# A nanobody against a bacterial ParB/Sulfiredoxin domain

The site on this bacterial ParB/Sulfiredoxin domain-containing protein posed a problem of mixed chemistry. Nonpolar side chains, which favor burial, lay among charged and polar ones, which need water or a suitable partner.

Target sequence: MKPPLRRIHSDQTLEAGSNGVALEYWRKQPTDDIVNSLQPGQPEPLTVTSDGRILNGNTRIKVLEERGFDVNSLPREVLP

Starting nanobody: EVQLVESGGGLVQAGGSLRLSCVASGIDVDTSLLAWYRQPPGNERDWVATIYDRYLDYADSVKGRFTVSRDNAKNTLYLQMNSLEPEDTATYYCWDIDDDIWGQGTLVTVSS

Predicted complex (target, then binder):
Amino acid sequence: MKPPLRRIHSDQTLEAGSNGVALEYWRKQPTDDIVNSLQPGQPEPLTVTSDGRILNGNTRIKVLEERGFDVNSLPREVLP
Amino acid sequence: EVQLVESGGGLVQAGGSLRLSCVASGIDVDTSLLAWYRQPPGNERDWVATIYDRYLDYADSVKGRFTVSRDNAKNTLYLQMNSLEPEDTATYYCWDIDDDIWGQGTLVTVSS
Repeated sequence: MKPPLRRIHSDQTLEAGSNGVALEYWRKQPTDDIVNSLQPGQPEPLTVTSDGRILNGNTRIKVLEERGFDVNSLPREVLP
Repeated sequence: EVQLVESGGGLVQAGGSLRLSCVASGIDVDTSLLAWYRQPPGNERDWVATIYDRYLDYADSVKGRFTVSRDNAKNTLYLQMNSLEPEDTATYYCWDIDDDIWGQGTLVTVSS
């Protein structure tokens, strides 16, 4: 089993400043579009450390979690 | 004990450049998950950049202008800031994400 995903940016961080702009954009996107954007091979795939810390995808994962999506099932690009 | 000390802030004209330093102790900058944040006057902290091993990520507002680097011999993280704008005025912090340790910050003022 892969380790659970862990966001490295808090809710406060993601809701503020330029992150907040990105958060509002993704909150308006259909779940399928968010999931597709995170796939391996996409320009900005879900990128994690081996212990599950999210390097790329924190905002999109936050939105999916808000919607009750099982984010731990998503494919990951794992840095060595 | 993990400690981070930022330096290099100051007054700079718009269009100018500045390099910030974050000297670390208690961790190795080459293997740690570190970030730069900034806090504009009267506002909340805003993410600038993250570094982990060879992975670098930047906020859209600074891409192409700011560059993060490390000097492992000095255990120091750098933020090179080019093409500075008045909107870059802030106190800049480095953050050790896993230990939740922040530096005391260094003030950058960009005048027009």

All structures were modeled, and every verdict on binding was a prediction drawn from those models, not a measurement. Numbering ran sequentially along each chain, without an antibody scheme. A script chose the mutations, applying each step to the incumbent, the best design so far.

## Across the binder's loops

Step 1 combined D30E, Y55F and I97D, and the binder was predicted to be looser than the starting design. Neither had a reliable placement on the target, so contacts could not explain the difference. The start remained the incumbent.

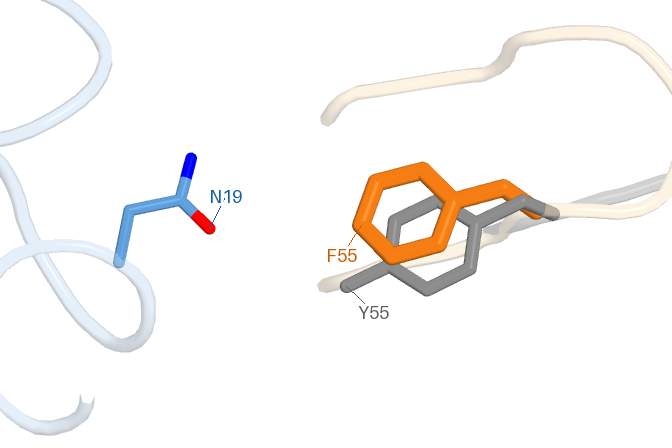
Y55F near target N19, with the old binder overlaid on the new pose, the old side chain gray, the new one orange and target residues blue. Dashes in these pictures mark polar contacts in a single prediction; the description keeps to bonds found in a majority of the models.

In step 2, with L33E, A59N and D98W, binding probably deteriorated. Charge was added to CDR1 and aromatic bulk to CDR3, but the binding geometry stayed uncertain, and the variant was dropped.

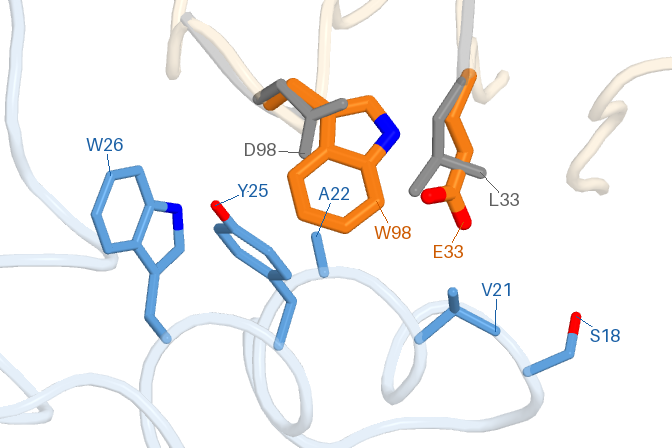
D98W and L33E near target S18, V21, A22, Y25 and W26, with the old binder overlaid on the new pose.

## CDR2 and its neighbors

Step 3, D53Y with Y55F, greatly enhanced predicted affinity and became the incumbent. A credible complex emerged, in which binder Y53 rested against target P80 and binder F55 against target L55 and L79. Aromatic rings suit proline and leucine surfaces, so trading a carboxylate for a ring and shedding a hydroxyl plausibly eased burial. Y55F had not sufficed in step 1, although different mutations accompanied it there.

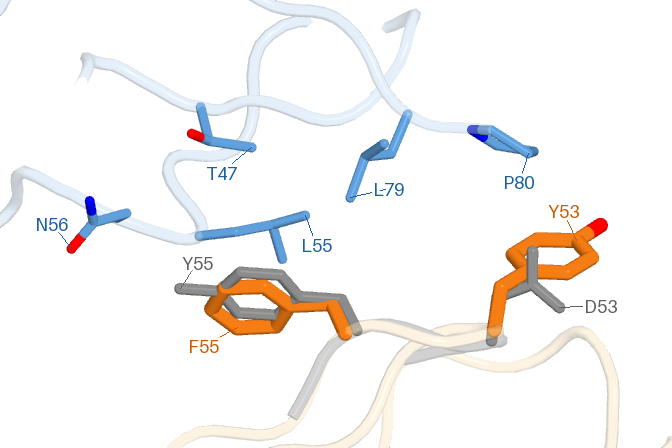
D53Y and Y55F beside target T47, L55, N56, L79 and P80.

With T31E, Y53D and I97V in step 4, computed affinity fell sharply, and all were discarded. Binder position 31 stayed clear of the target, and V97 touched target I8 as isoleucine had. Binder D53, however, only grazed target P80, and binder Y52 lost that proline too. Uncovering it probably outweighed new contacts elsewhere, including a hydrogen bond from binder Y37 to target H9.

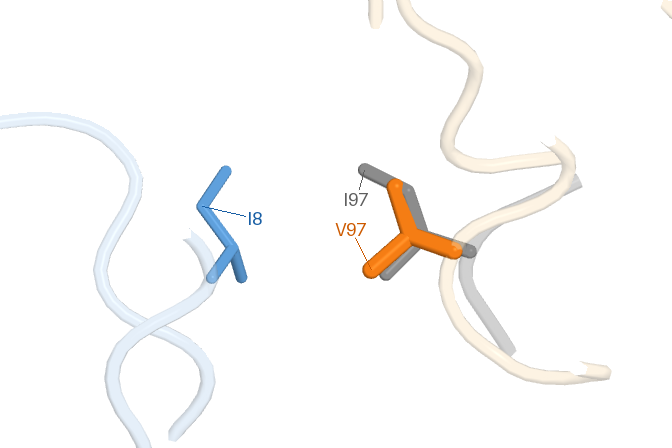
I97V beside target I8.

Step 5 introduced L33Y, Y53N and R54Y, giving a binder likely far looser than the incumbent, which stayed. Binder L33 had leaned on target R53, Y53 had covered target P80, and R54 had brushed target L79. The variant could not be placed reliably. Losing the ring at 53 was one possible cause, and crowding at 33 another.

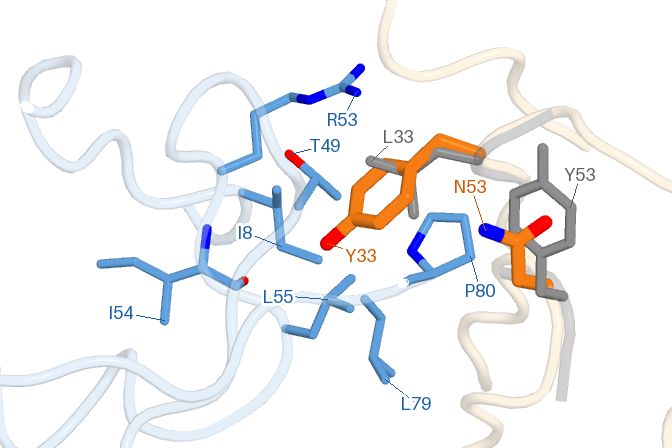
L33Y and Y53N overlaid on the earlier pose, near target I8, T49, R53, L55, L79 and P80.

For step 6, carrying L33I, F55L and W95L, binding probably weakened, and the incumbent held. Binder I33 added target L55 to its contact with R53, while the binder's new L55 kept target L55 and L79 and reached T47. Binder position 95 lost its faint touch on target I8. Polar contacts also appeared elsewhere, so the contacts did not readily explain the decline.

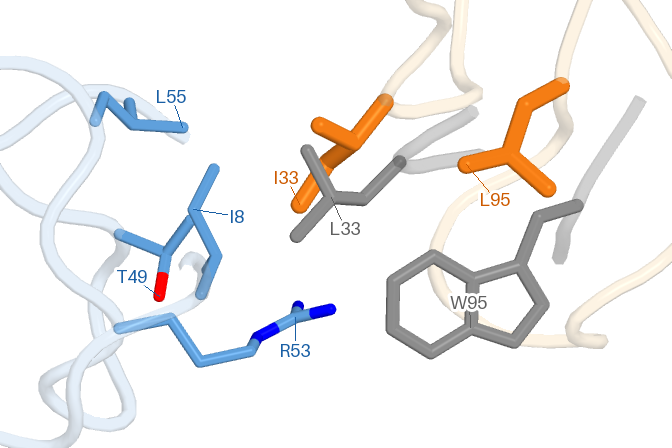
L33I and W95L near target I8, T49, R53 and L55.

Step 7, Y52H with D98Q, strongly reduced predicted affinity, left no dependable pose and was rejected. Binder Y52 had spanned target T49, L55, L79 and P80, a patch that smaller, more polar histidine might cover poorly. In CDR3, binder D98 had formed a salt bridge with target R53, despite lying near the like-charged target D51. Either loss could have mattered.

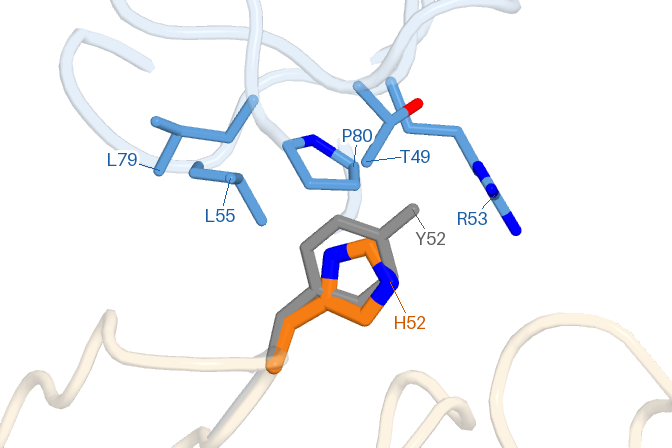
Y52H overlaid on the earlier pose, near target T49, R53, L55, L79 and P80.

With Y53T and D98Q in step 8, expected affinity dropped steeply, and neither was kept. The model settled on no clear arrangement. Threonine lacked the broad face that had covered target P80, and neutral glutamine could not form a salt bridge with target R53.

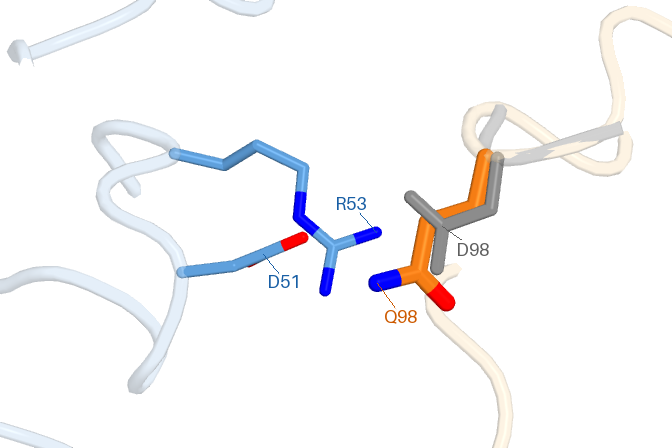
D98Q overlaid on the earlier pose, near target D51 and R53.

Step 9 brought D28T, T31E and R54S, and the binder was likely much looser than the incumbent, which remained. Binder D28 and T31 had made no lasting contact, and R54 had only skimmed target L79, yet the pose became uncertain. Direct contacts offered little explanation.

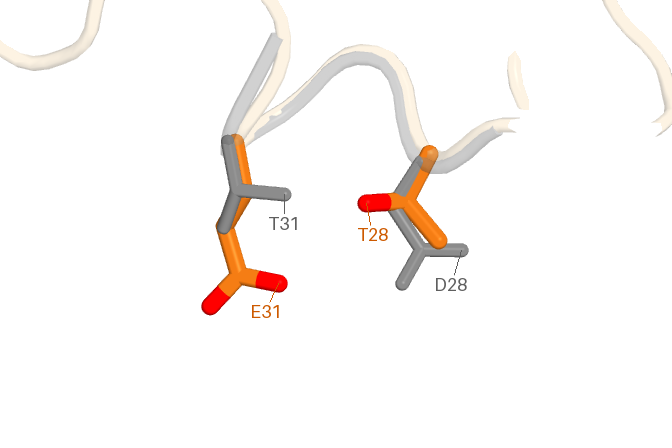
D28T and T31E overlaid on the earlier pose, with no target residue close enough to draw.

In step 10, with Y52F, R54H and D98G, binding probably deteriorated severely, and the variant, lacking a trustworthy pose, was set aside. Phenylalanine retained the ring at binder position 52, but glycine removed the salt bridge to target R53 and could have loosened CDR3. The value of the tyrosine hydroxyl therefore remained unresolved.

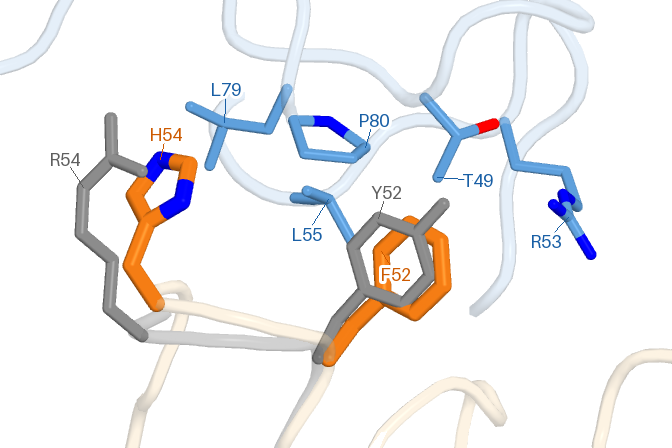
Y52F and R54H overlaid on the earlier pose, near target T49, R53, L55, L79 and P80.

## CDR3 and the adjoining loops

Step 11, comprising D30E, D57N and I97D, enhanced predicted affinity, and all three entered the incumbent. Binder position 97 exchanged nonpolar contact with target I8 for salt bridges to target R6 and R53. Binder L33 now reached target I8 and L55, F55 reached target N56, and D98 no longer sat close to target D51. Binder E30 made no lasting contact, and N57 only brushed target L55 and N56. Charge pairing was the likeliest benefit, though I97D had not helped the step 1 combination, which lacked Y53.

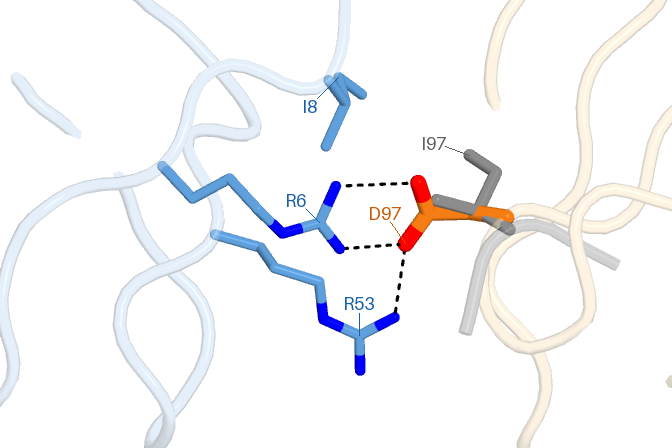
I97D beside target R6, I8 and R53.

With L33Y and Y52N in step 12, modeled affinity fell heavily, and the incumbent stood. No convincing complex remained. Binder L33 had fitted among target I8, R53 and L55, where tyrosine may have been too bulky, while asparagine offered little to replace binder Y52 over target T49, L55, L79 and P80.

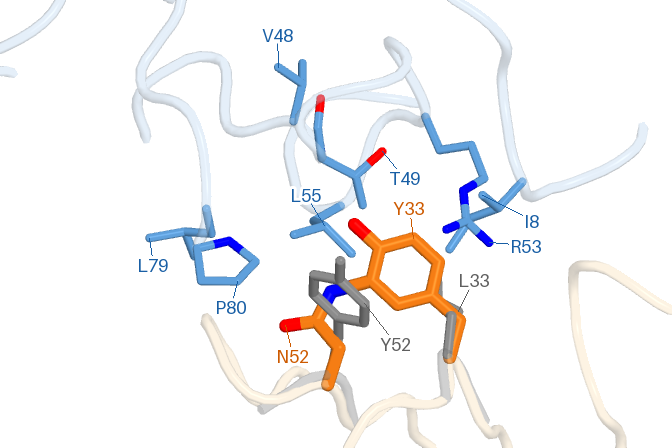
L33Y and Y52N overlaid on the earlier pose, near target I8, T49, R53, L55, L79 and P80.

Step 13 tested T31E alone, leaving the binder likely on par with the incumbent, and it was not adopted. Neither side chain engaged the target. This suggested that the accompanying mutations had driven the losses in steps 4 and 9.

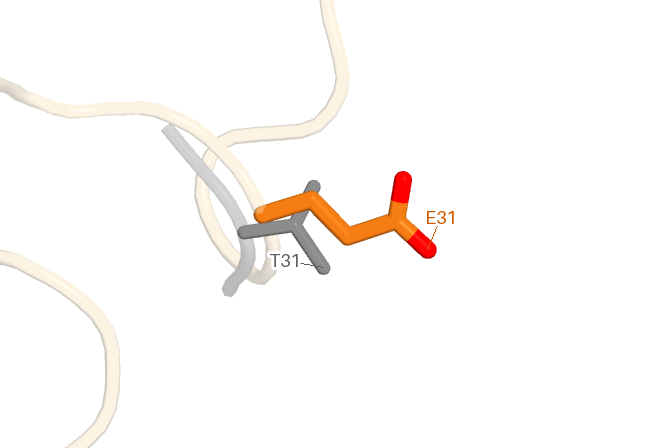
T31E, with no target residue close enough to draw.

For D97V in step 14, binding probably worsened greatly, so aspartate stayed. Valine restored contact with target I8 but gave up the salt bridges to target R6 and R53, and binder L33 lost its own contact with I8. A new hydrogen bond from binder N57 to target N56 did not compensate. This lone mutation supported a need for negative charge at 97.

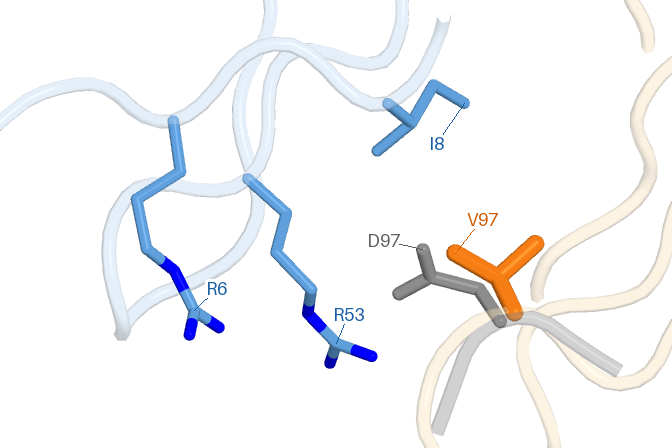
D97V beside target R6, I8 and R53.

Step 15, Y53H with N57D and D98K, markedly reduced predicted affinity and was discarded, its pose uncertain. Histidine offered target P80 a smaller ring, binder D57 restored charge near target L55, and lysine put a positive group where aspartate had paired with target R53. Each was a plausible liability.

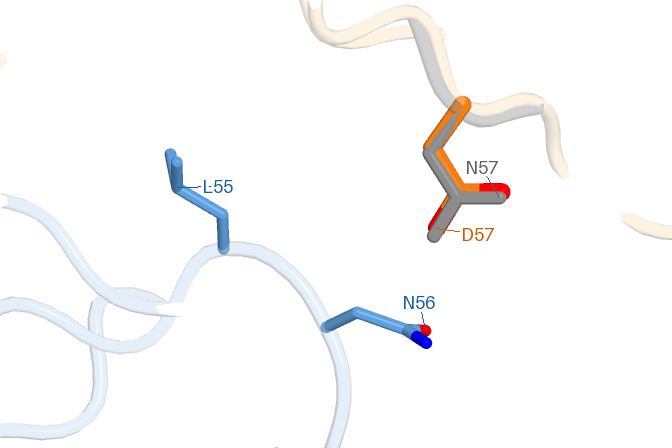
N57D overlaid on the earlier pose, near target L55 and N56.

With L33F and Y53V in step 16, computed affinity plunged, no reliable placement survived, and the incumbent was retained. Phenylalanine may have crowded target I8, R53 and L55. Valine's failure to stand in for tyrosine hinted that covering target P80 took more than nonpolar character, though the mutations were not separated.

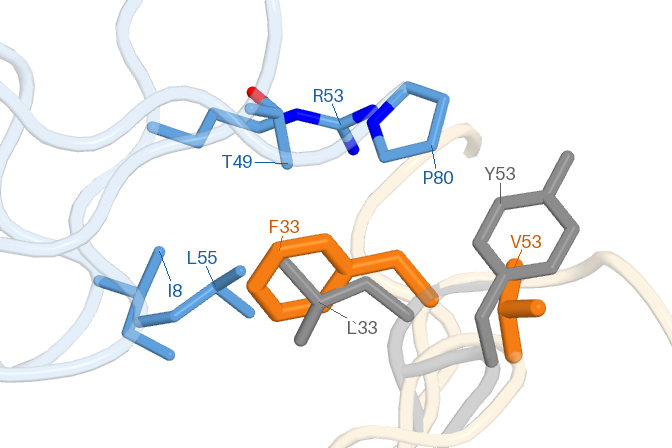
L33F and Y53V near target I8, T49, R53, L55 and P80.

Step 17, D99N, gave a binder likely tighter than the incumbent and replaced it. Neither residue contacted the target steadily, so contacts did not explain the gain. Removing a charge beside binder D97 and D98 may have eased repulsion within CDR3.

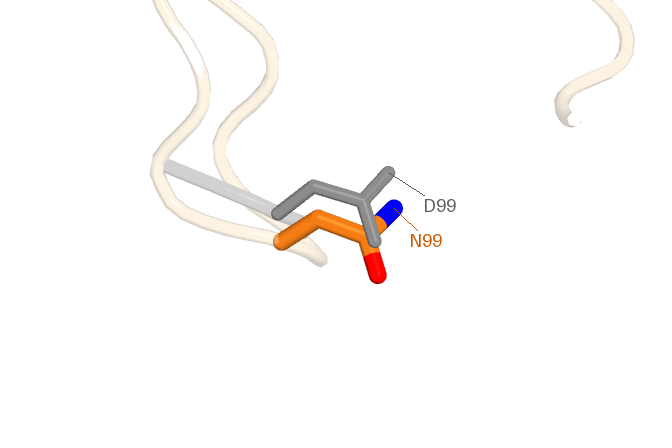
D99N, with no target residue close enough to draw.

In step 18, with R54M and D98M, binding probably suffered badly, and neither was kept. Binder position 54 was out of contact before and after, whereas M98 traded the salt bridge to target R53 for glancing contact with target D51 and R53. That loss apparently outweighed a new hydrogen bond from binder Y52 to the target P80 backbone and closer contact between binder W95 and target I8.

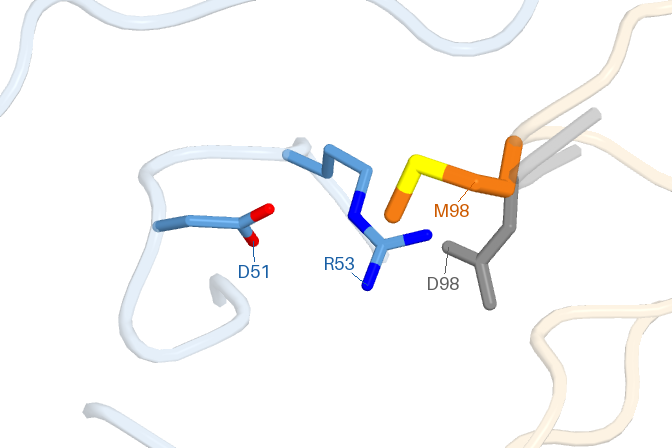
D98M beside target D51 and R53.

Step 19, W95F with D97M, greatly reduced predicted affinity and was rejected. Like valine, binder M97 lay against target I8 in place of pairing with target R6 and R53, and binder L33 again lost I8. Binder position 95 also lost its slight contact with that isoleucine. The resemblance to step 14 pointed to the missing carboxylate.

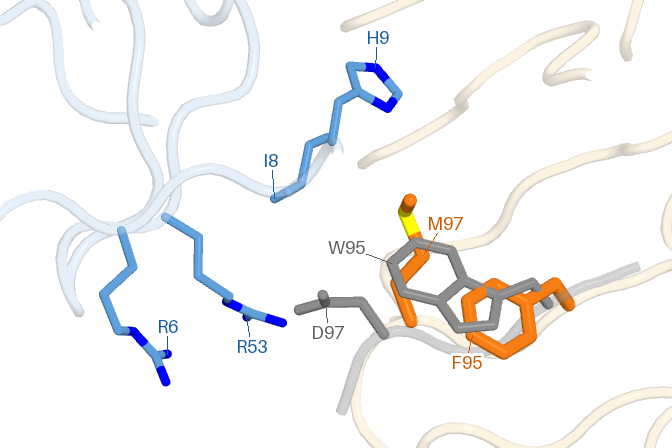
D97M and W95F near target R6, I8, H9 and R53.

## The whole interface

The best design came from step 17 and carried D30E, D53Y, Y55F, D57N, I97D and D99N. It was predicted to bind far better than the start, with a confidently modeled interface.

Final nanobody: EVQLVESGGGLVQAGGSLRLSCVASGIDVETSLLAWYRQPPGNERDWVATIYYRFLNYADSVKGRFTVSRDNAKNTLYLQMNSLEPEDTATYYCWDDDNDIWGQGTLVTVSS

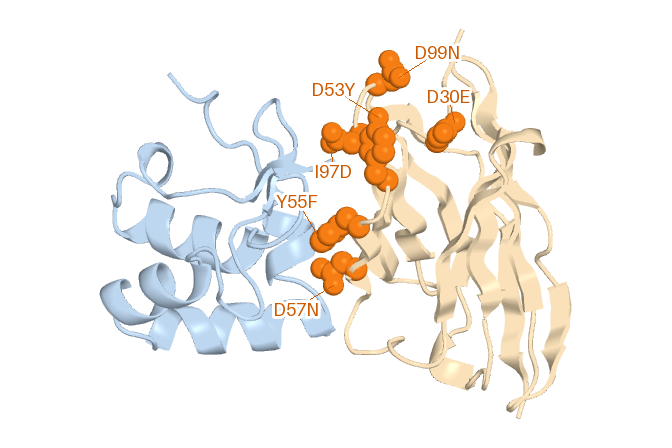
The final complex, with the target pale blue, the binder pale orange and side chains differing from the start as orange spheres.

The predictions favored aromatic coverage beside well-placed negative charge. In CDR2, binder Y52 covered target T49, L55 and P80, Y53 lay against target P80, and F55 met target L55, N56 and L79. In CDR3, binder D97 paired with target R6 and R53, and D98 with the same R53. Binder L33 supplied a medium-sized aliphatic side chain among target I8, R53 and L55. Framework E44 hydrogen-bonded to target Q12 and framework W47 rested on target H9, though neither was varied.

The clearest thing to avoid was a nonpolar residue at binder position 97. Variants with smaller residues at 52 or 53, aromatics at 33, or no acid at 98 also fared poorly, always alongside other mutations. Extra negative charge was not generally rewarded: glutamate at 31 made little difference, and the predictions preferred neutral asparagine at 99. They favored carboxylates where the target's arginines could meet them.